Substitutions in a nanobody against a Thalassospira DUF2635 protein

A lone tyrosine was the only aromatic residue at this site on the DUF2635 domain-containing protein from Thalassospira. Around it lay aliphatic side chains on helices, loops bearing aspartates, and a glutamate-rich strand. All structures and binding effects described here were inferred by computation, and none was measured.

The target sequence: MTNKVNVVPGKDGLKVRTENGARHIRPKGESVSLTSYYRRRIAAGDLKQVKDLPEETHEPDTPVAEEEVTLGSLLKTLDYSDQAQATEDGKPSLTYLSDILNRRVTRKEVDAALKEMEA

The starting nanobody, numbered sequentially rather than by an antibody scheme: QVQLVESGGGLVQAGGSLRLSCAASGNIRRMDSMGWYRQTPGSQRELVATIRYYRGRFAGNTNYVDSVKGRFTISGDNAKNTVYLQMSSLKPEDTAVYYCNLMARGPGSSRYRFYWGQGTQVTVSS

In silico complex, binder last:
């Protein structure tokens, strides 16, 4: 069982190397395995153990922006040369759209959305 | 949690090359595609290139915006769950923030969502 702890530099601007020496501990902190190297850094005040880190420096590692897939946004991504995404006559595939949107999509709905995109 | 880790941007002279990479990880239930979009100030994000994920690998169709065809190539590394954008013959007009994009179902979701990286600046000087 690996003991992981969250650490930050003991002072703003303090540069503390990682155990392998290849870089410095991030200024906003990070999770490390609590080895004797890091125990000494904490004991010396070079690192400070904390309960929580900002999300951009820990779990989740880096938050990503999420966006709902809508009919309009999905239609903007279509590759009309791909027979899975478009019919042979150049219309968006209802089967593909319905699978991605997890609902029934109709031709009338698609036609209306395409017309709105052209305005 | 879904994570995207981008790298490879920077400053390059016109005619030069850059390679962008984006690794996807976390609780990804089902992937449809990964790719790259770009954006300049005052404009909407523009699709640059996508590659479809098919039967557990990056083996589906690739799609490119016309302005980059023949100059940019998208590819995937299934072992690392990573896509690359090889950019060659770069022009000042390619200057933009490039965003990694993943269309996938995340944890606890029955619907596909777009996931976006934080973006990496590509600057092409004349």
């Amino acid at each position: 069982m690996t003991n992981k702890v969250n650490v930050v530099p003991g002072k703003d601007g303090l540069k503390v190397r990682t155990e392998n020496g290849a870089r410095h501990i991030r200024p906003k902190g990070e999770s490390v395995s609590l080895t004797s190297y890091y125990r000494r850094r904490i004991a010396a005040g070079d690192l400070k153990q904390v309960k929580d880190l900002p999300e951009e420096t820990h779990e989740p590692d880096t938050p990503v922006a999420e966006e709902e897939v809508t009919l309009g946004s999905l239609l903007k991504t279509l590759d009309y040369s791909d027979q899975a995404q478009a019919t042979e006559d150049g219309k968006p595939s209802l089967t593909y759209l319905s699978d991605i949107l997890n609902r029934r999509v109709t031709r009338k709905e698609v036609d209306a959305a395409l017309k709105e995109m052209e305005a | 949690q879904v994570q995207l880790v981008e790298s490879g941007g920077g400053l390059v002279q016109a005619g030069g090359s850059l390679r962008l990479s984006c690794a996807a990880s976390g609780n990804i239930r089902r992937m449809d595609s990964m790719g790259w979009y770009r954006q300049t100030p005052g404009s909407q994000r523009e699709l640059v290139a996508t590659i479809r994920y098919y039967r557990g690998r990056f083996a589906g169709n690739t799609n490119y915006v016309d302005s980059v065809k023949g100059r940019f190539t998208i590819s995937g590394d299934n072992a690392k769950n990573t896509v690359y954008l090889q950019m060659s013959s770069l022009k000042p007009e390619d200057t933009a923030v490039y965003y990694c994009n993943l269309m996938a179902r995340g944890p606890g979701s029955s619907r596909y969502r777009f996931y976006w990286g934080q973006g990496t600046q590509v600057t092409v000087s004349s």

In the starting model, binder F114 in CDR3 and framework W116 formed backbone hydrogen bonds with target E67 and A65. Binder Y115 lay against target V64 and E66, while binder R111 and R113 made salt bridges to target E68 and E66. Elsewhere, binder Y112 rested on target I100, and binder D32 hydrogen-bonded to the target's tyrosine, Y96. This design was the first baseline, the running best against which a variant was judged.

R52W/R55Y/S110P left predicted binding about unchanged. In CDR2, W52 traded arginine's salt bridge with target D82 for packing against target D79 and Q85, while Y55 and CDR3's P110 made little or no contact. Binder Y54 gained a hydrogen bond to target D82 and binder R111 lost its salt bridge, so gains and losses may have cancelled. The baseline stayed.

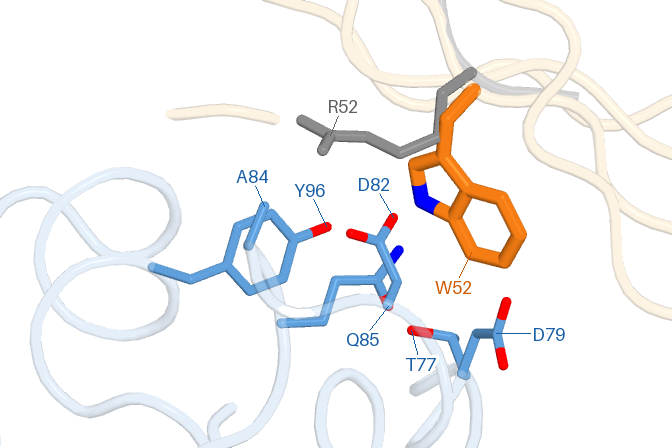
R52W, with the old side chain in gray, the new one in orange, and target residues including D79, D82 and Q85 in blue. Throughout, dashed lines are the polar contacts of just the one model drawn; the discussion ignores those that don't recur across predictions.

With Y112H/Y115R in CDR3, computed binding went down sharply. The tyrosines had covered target I100, V64 and E66, and the variant could not be placed reliably. A smaller polar ring and a charged side chain plausibly suited the nonpolar parts of those surfaces poorly.

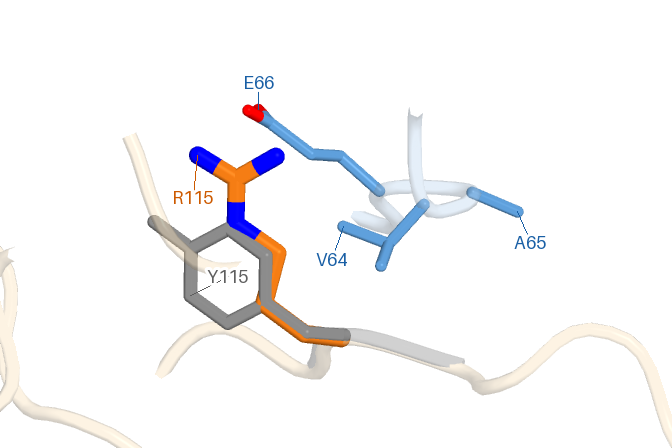
Y115R, overlaid on the baseline pose beside target V64, A65 and E66.

R111F/F114N was expected to reduce affinity. It removed the charge that paired with target E68 and the ring that lay across target E67, V69, S73 and T77. Either loss could have mattered, and no dependable structure showed what replaced them.

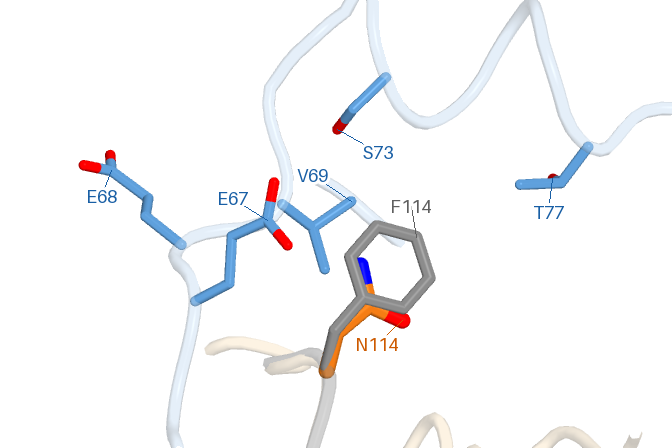
F114N, overlaid on the baseline pose near target E67, V69, S73 and T77.

R52W/Y54R improved predicted binding and became the baseline. W52 again settled against target D79 and Q85, while position 54, previously without a lasting contact, took over the salt bridge to target D82. Since the earlier W52 variant had brought no gain, the benefit may have come from adding a broad ring while still giving that aspartate a positive partner.

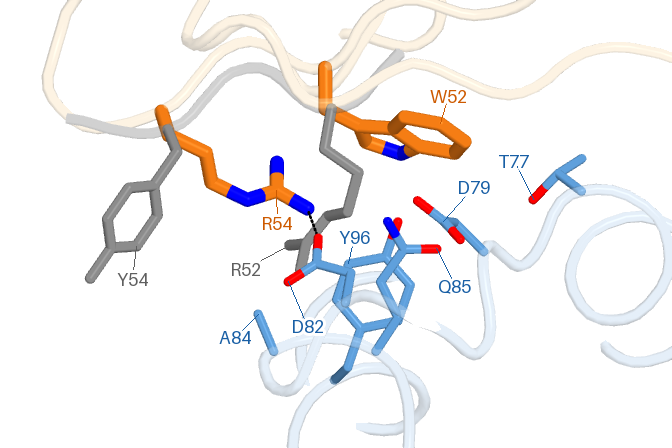
R52W/Y54R with target D79, D82, Q85 and Y96.

The R111S/F114I variant was expected to be a weaker binder. S111 touched target N102 instead of pairing with target E68. I114 kept the backbone hydrogen bond and the packing on target E67 and V69 but lost target T77, suggesting that isoleucine lacked the ring's reach.

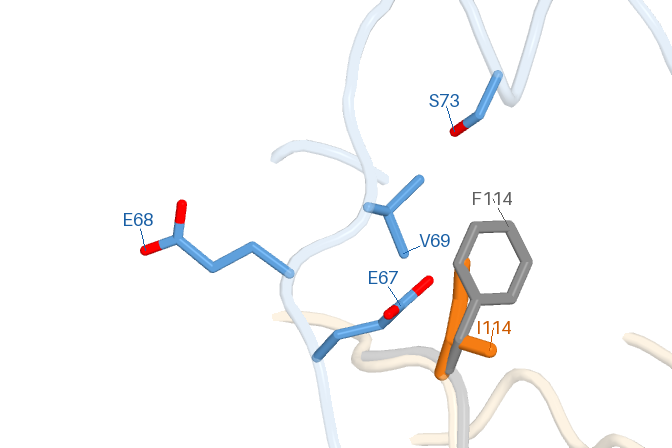
F114I in the variant's pose, with target E67, V69 and S73.

Predicted binding was greatly reduced by R105Y/R113S/Y115L. In CDR3, R105 had only grazed target D99, but R113 had paired with target E66, and Y115 had covered target V64 and E66. The variant's position was uncertain, though a loosened hold on the strand seemed a likely cause.

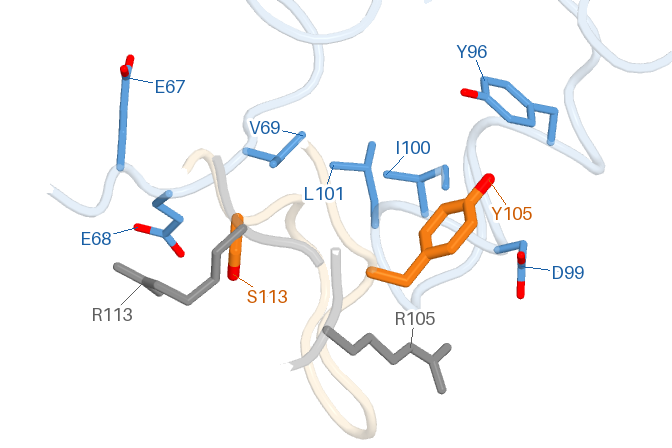
R105Y/R113S, overlaid on the baseline pose near target E67, E68, D99 and I100.

Computed binding also went far down with S110D/Y112I/Y115W. S110 had only brushed target N102, whereas the tyrosines had packed on target I100, V64 and E66. No reliable arrangement emerged. Reshaping both packing residues may have spoiled the fit, and the acidic surface may have repelled the added aspartate.

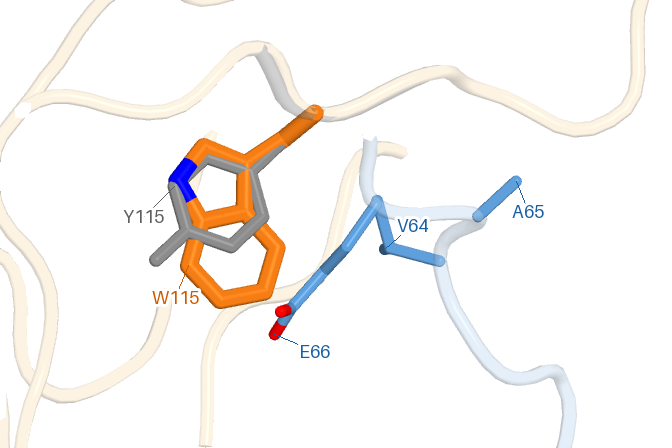
Y115W, overlaid on the baseline pose beside target V64, A65 and E66.

R30K/Y112N/R113Y was expected to reduce affinity substantially. The CDR1 substitution conserved a charge at the fringe of target D99, while the others removed the ring on target I100 and the charge facing target E66. Those losses seemed likelier causes, although the model offered no trustworthy placement.

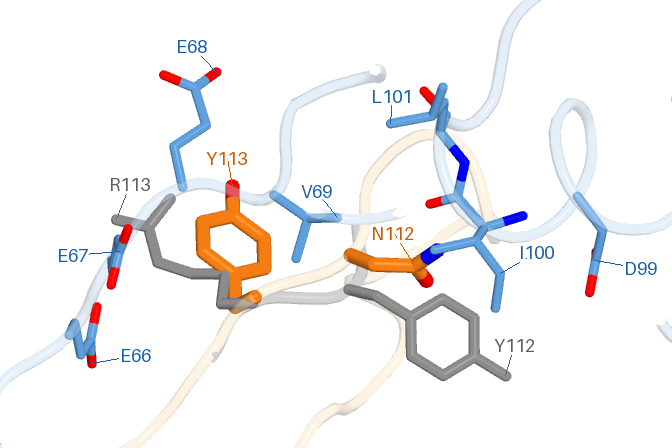
Y112N/R113Y, overlaid on the baseline pose near target E66, V69 and I100.

After D32N/Y53M/Y112F, predicted binding was essentially unchanged, and the baseline stood. In CDR1, N32 kept the hydrogen bond to target Y96 but lost its packing. F112 still rested on target I100, suggesting that the hydroxyl was dispensable, and M53 in CDR2 made no lasting contact. Binder R30 gained a salt bridge to target D99, perhaps offset as binder R54 lost its own and binder M103 left target V69 and I100.

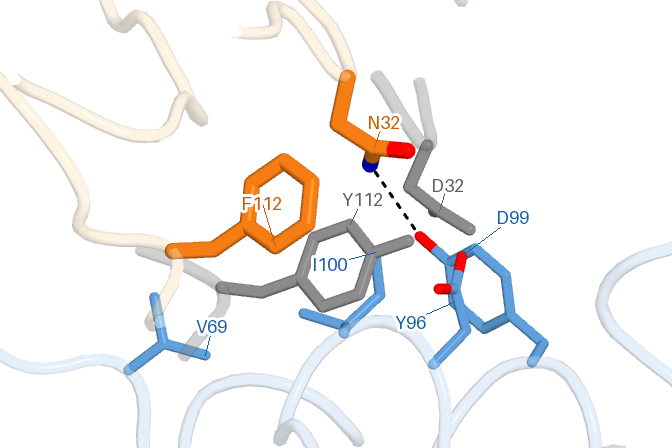
D32N/Y112F with target Y96, D99 and I100.

R113Q/F114I was expected to be a much weaker binder. Neutral Q113 gave up the salt bridge to target E66 and only skimmed the surface, while I114 again fell short of target T77. A new salt bridge between binder R105 and target D99 apparently could not compensate.

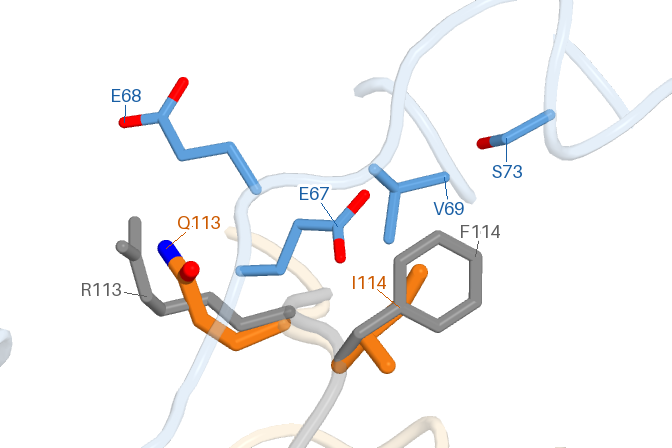
R113Q/F114I in the variant's pose, with target E67, E68 and V69.

F114M/Y115G sent computed binding steeply down. The adjacent rings had covered target V64, E66, E67, V69 and T77, and the variant had no well-defined placement. Flexible methionine and glycine, which has no side chain, probably offered less packing and less support for backbone pairing.

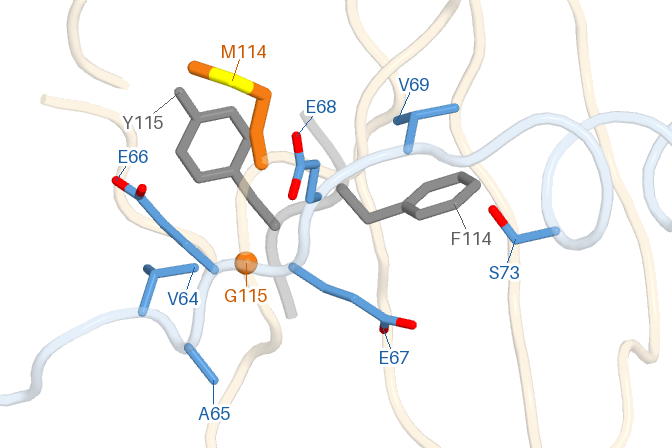
F114M/Y115G, overlaid on the baseline pose along target V64 to V69.

S109R/S110P/Y112F was expected to enhance affinity and was carried forward as the baseline. Where serine had made no stable contact, R109 in CDR3 formed a salt bridge with target E66. P110 still grazed target N102, and F112 stayed on target I100. Binder R30 also paired with target D99, and framework R45 and Y99 reached target P63 and D61. The added charge was a plausible contributor on this acidic strand, but it was never tested alone.

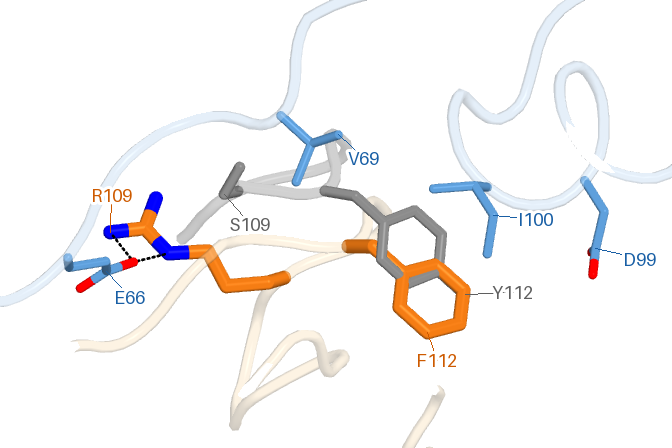
S109R/Y112F with target E66, V69 and I100.

With W52H/R109Y/F114Y, predicted binding was strongly reduced. The nanobody shifted, and H52 lost target Q85 while hydrogen-bonding to the backbone of target T77. Y109 abandoned target E66, and Y114 gained a hydrogen bond to target S73 but left target T77. The new polar contacts seemingly did not repay the lost salt bridge and packing.

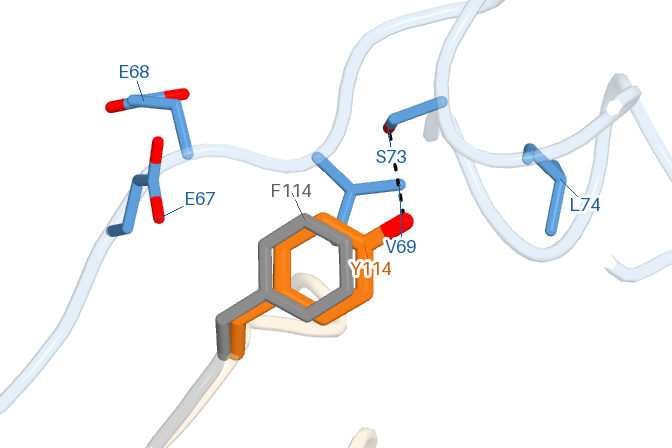
F114Y in the variant's pose, with target E67, V69 and S73.

Computed binding went down markedly for R30Y/F112N/F114Q. The variant removed the partner of target D99 and put amides where rings had met target I100, V69 and T77. It could not be positioned with confidence, but polar amides would probably cover those surfaces poorly.

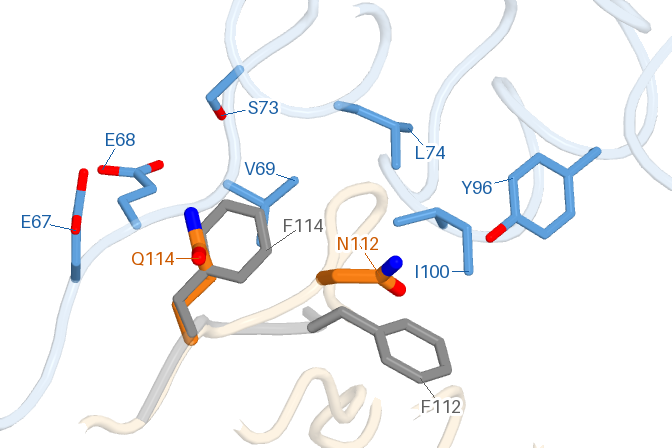
F112N/F114Q, overlaid on the baseline pose near target V69, S73 and I100.

D32N/Y53L/G106L was expected to be a stronger binder and became the baseline. N32 kept the hydrogen bond to target Y96 and the packing on target I100, while positions 53 and 106, in CDR2 and CDR3, made no lasting contact before or after. The nanobody shifted, bringing binder L4 and Y115 onto target V64 and giving binder P110 a backbone hydrogen bond to target N102, as contacts with target D61 and P63 disappeared. The substituted residues' own contacts did not explain the gain, which may have come through loop shape.

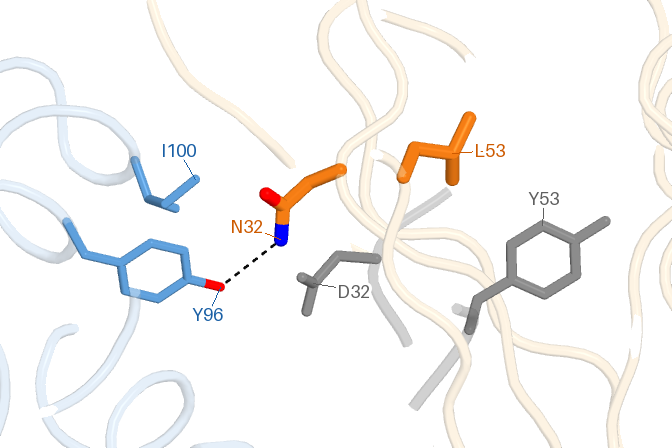
D32N/Y53L with target Y96 and I100.

P110L/F112I reduced predicted binding. L110 lost the backbone hydrogen bond to target N102, perhaps because proline had helped hold the loop in place. I112 still touched target I100, but binder N32 no longer did, and a new hydrogen bond from binder Y115 to target E66 apparently fell short of making up the difference.

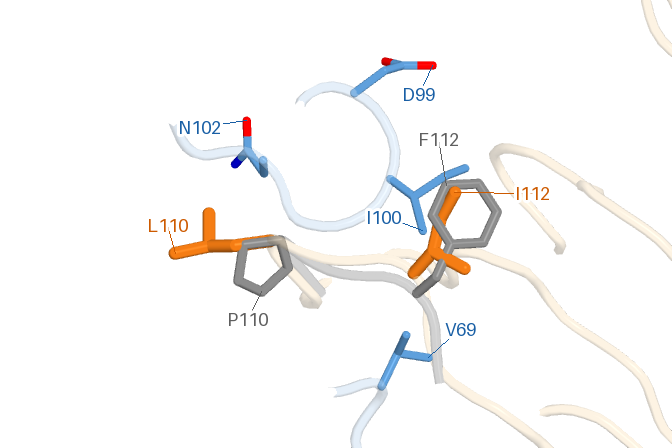
P110L/F112I with target I100 and N102.

N32D/R109W/F112I was expected to reduce affinity greatly. It restored a negative charge beside target Y96, removed a salt bridge to target E66 and took the ring off target I100. With no reliable structure, these effects could not be separated.

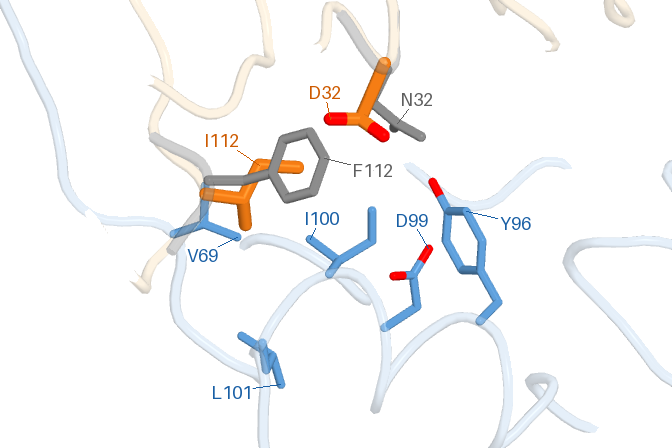
N32D/F112I, overlaid on the baseline pose near target Y96, D99 and I100.

The best design overall carried D32N/R52W/Y53L/Y54R/G106L/S109R/S110P/Y112F. Its predicted binding was greatly improved over the start, and its interface was modelled with moderate confidence.

Its sequence: QVQLVESGGGLVQAGGSLRLSCAASGNIRRMNSMGWYRQTPGSQRELVATIWLRRGRFAGNTNYVDSVKGRFTISGDNAKNTVYLQMSSLKPEDTAVYYCNLMARLPGRPRFRFYWGQGTQVTVSS

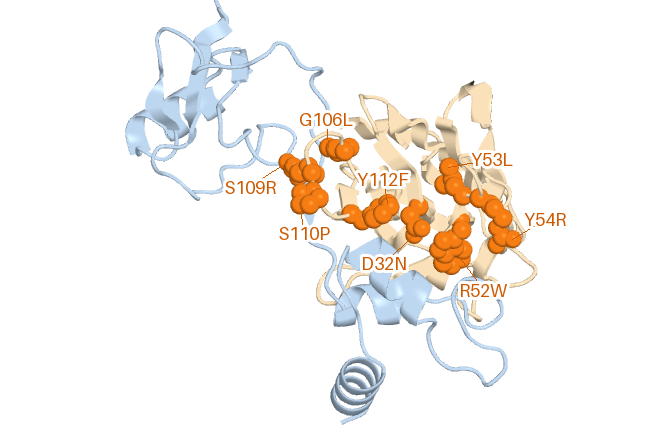
The whole final complex, with the target in pale blue, the binder in pale orange, and side chains that differ from the start as orange spheres.

The predictions favored a binder that paired its backbone with the target strand through F114 and W116 and covered nearby nonpolar surfaces with rings. That meant phenylalanine or tyrosine at binder position 112 against target I100, phenylalanine at 114 against target V69 and T77, and tyrosine at 115 against target V64 and E66. Around this core they favored arginines facing carboxylates: binder R109 and R113 at target E66, R111 at target E68, R54 at target D82, and R30 at target D99. Binder W52 added packing on target D79 and Q85, P110 met target N102, and either asparagine or aspartate at 32 could hydrogen-bond to target Y96.

The predictions disfavored variants that removed the CDR3 arginines facing target E66 and E68, or that put aliphatic, small polar or charged residues in place of the core rings. Even variants with tyrosine at binder position 114 or tryptophan at 115 fared poorly. Because substitutions always came in groups, each single-position preference remained an inference.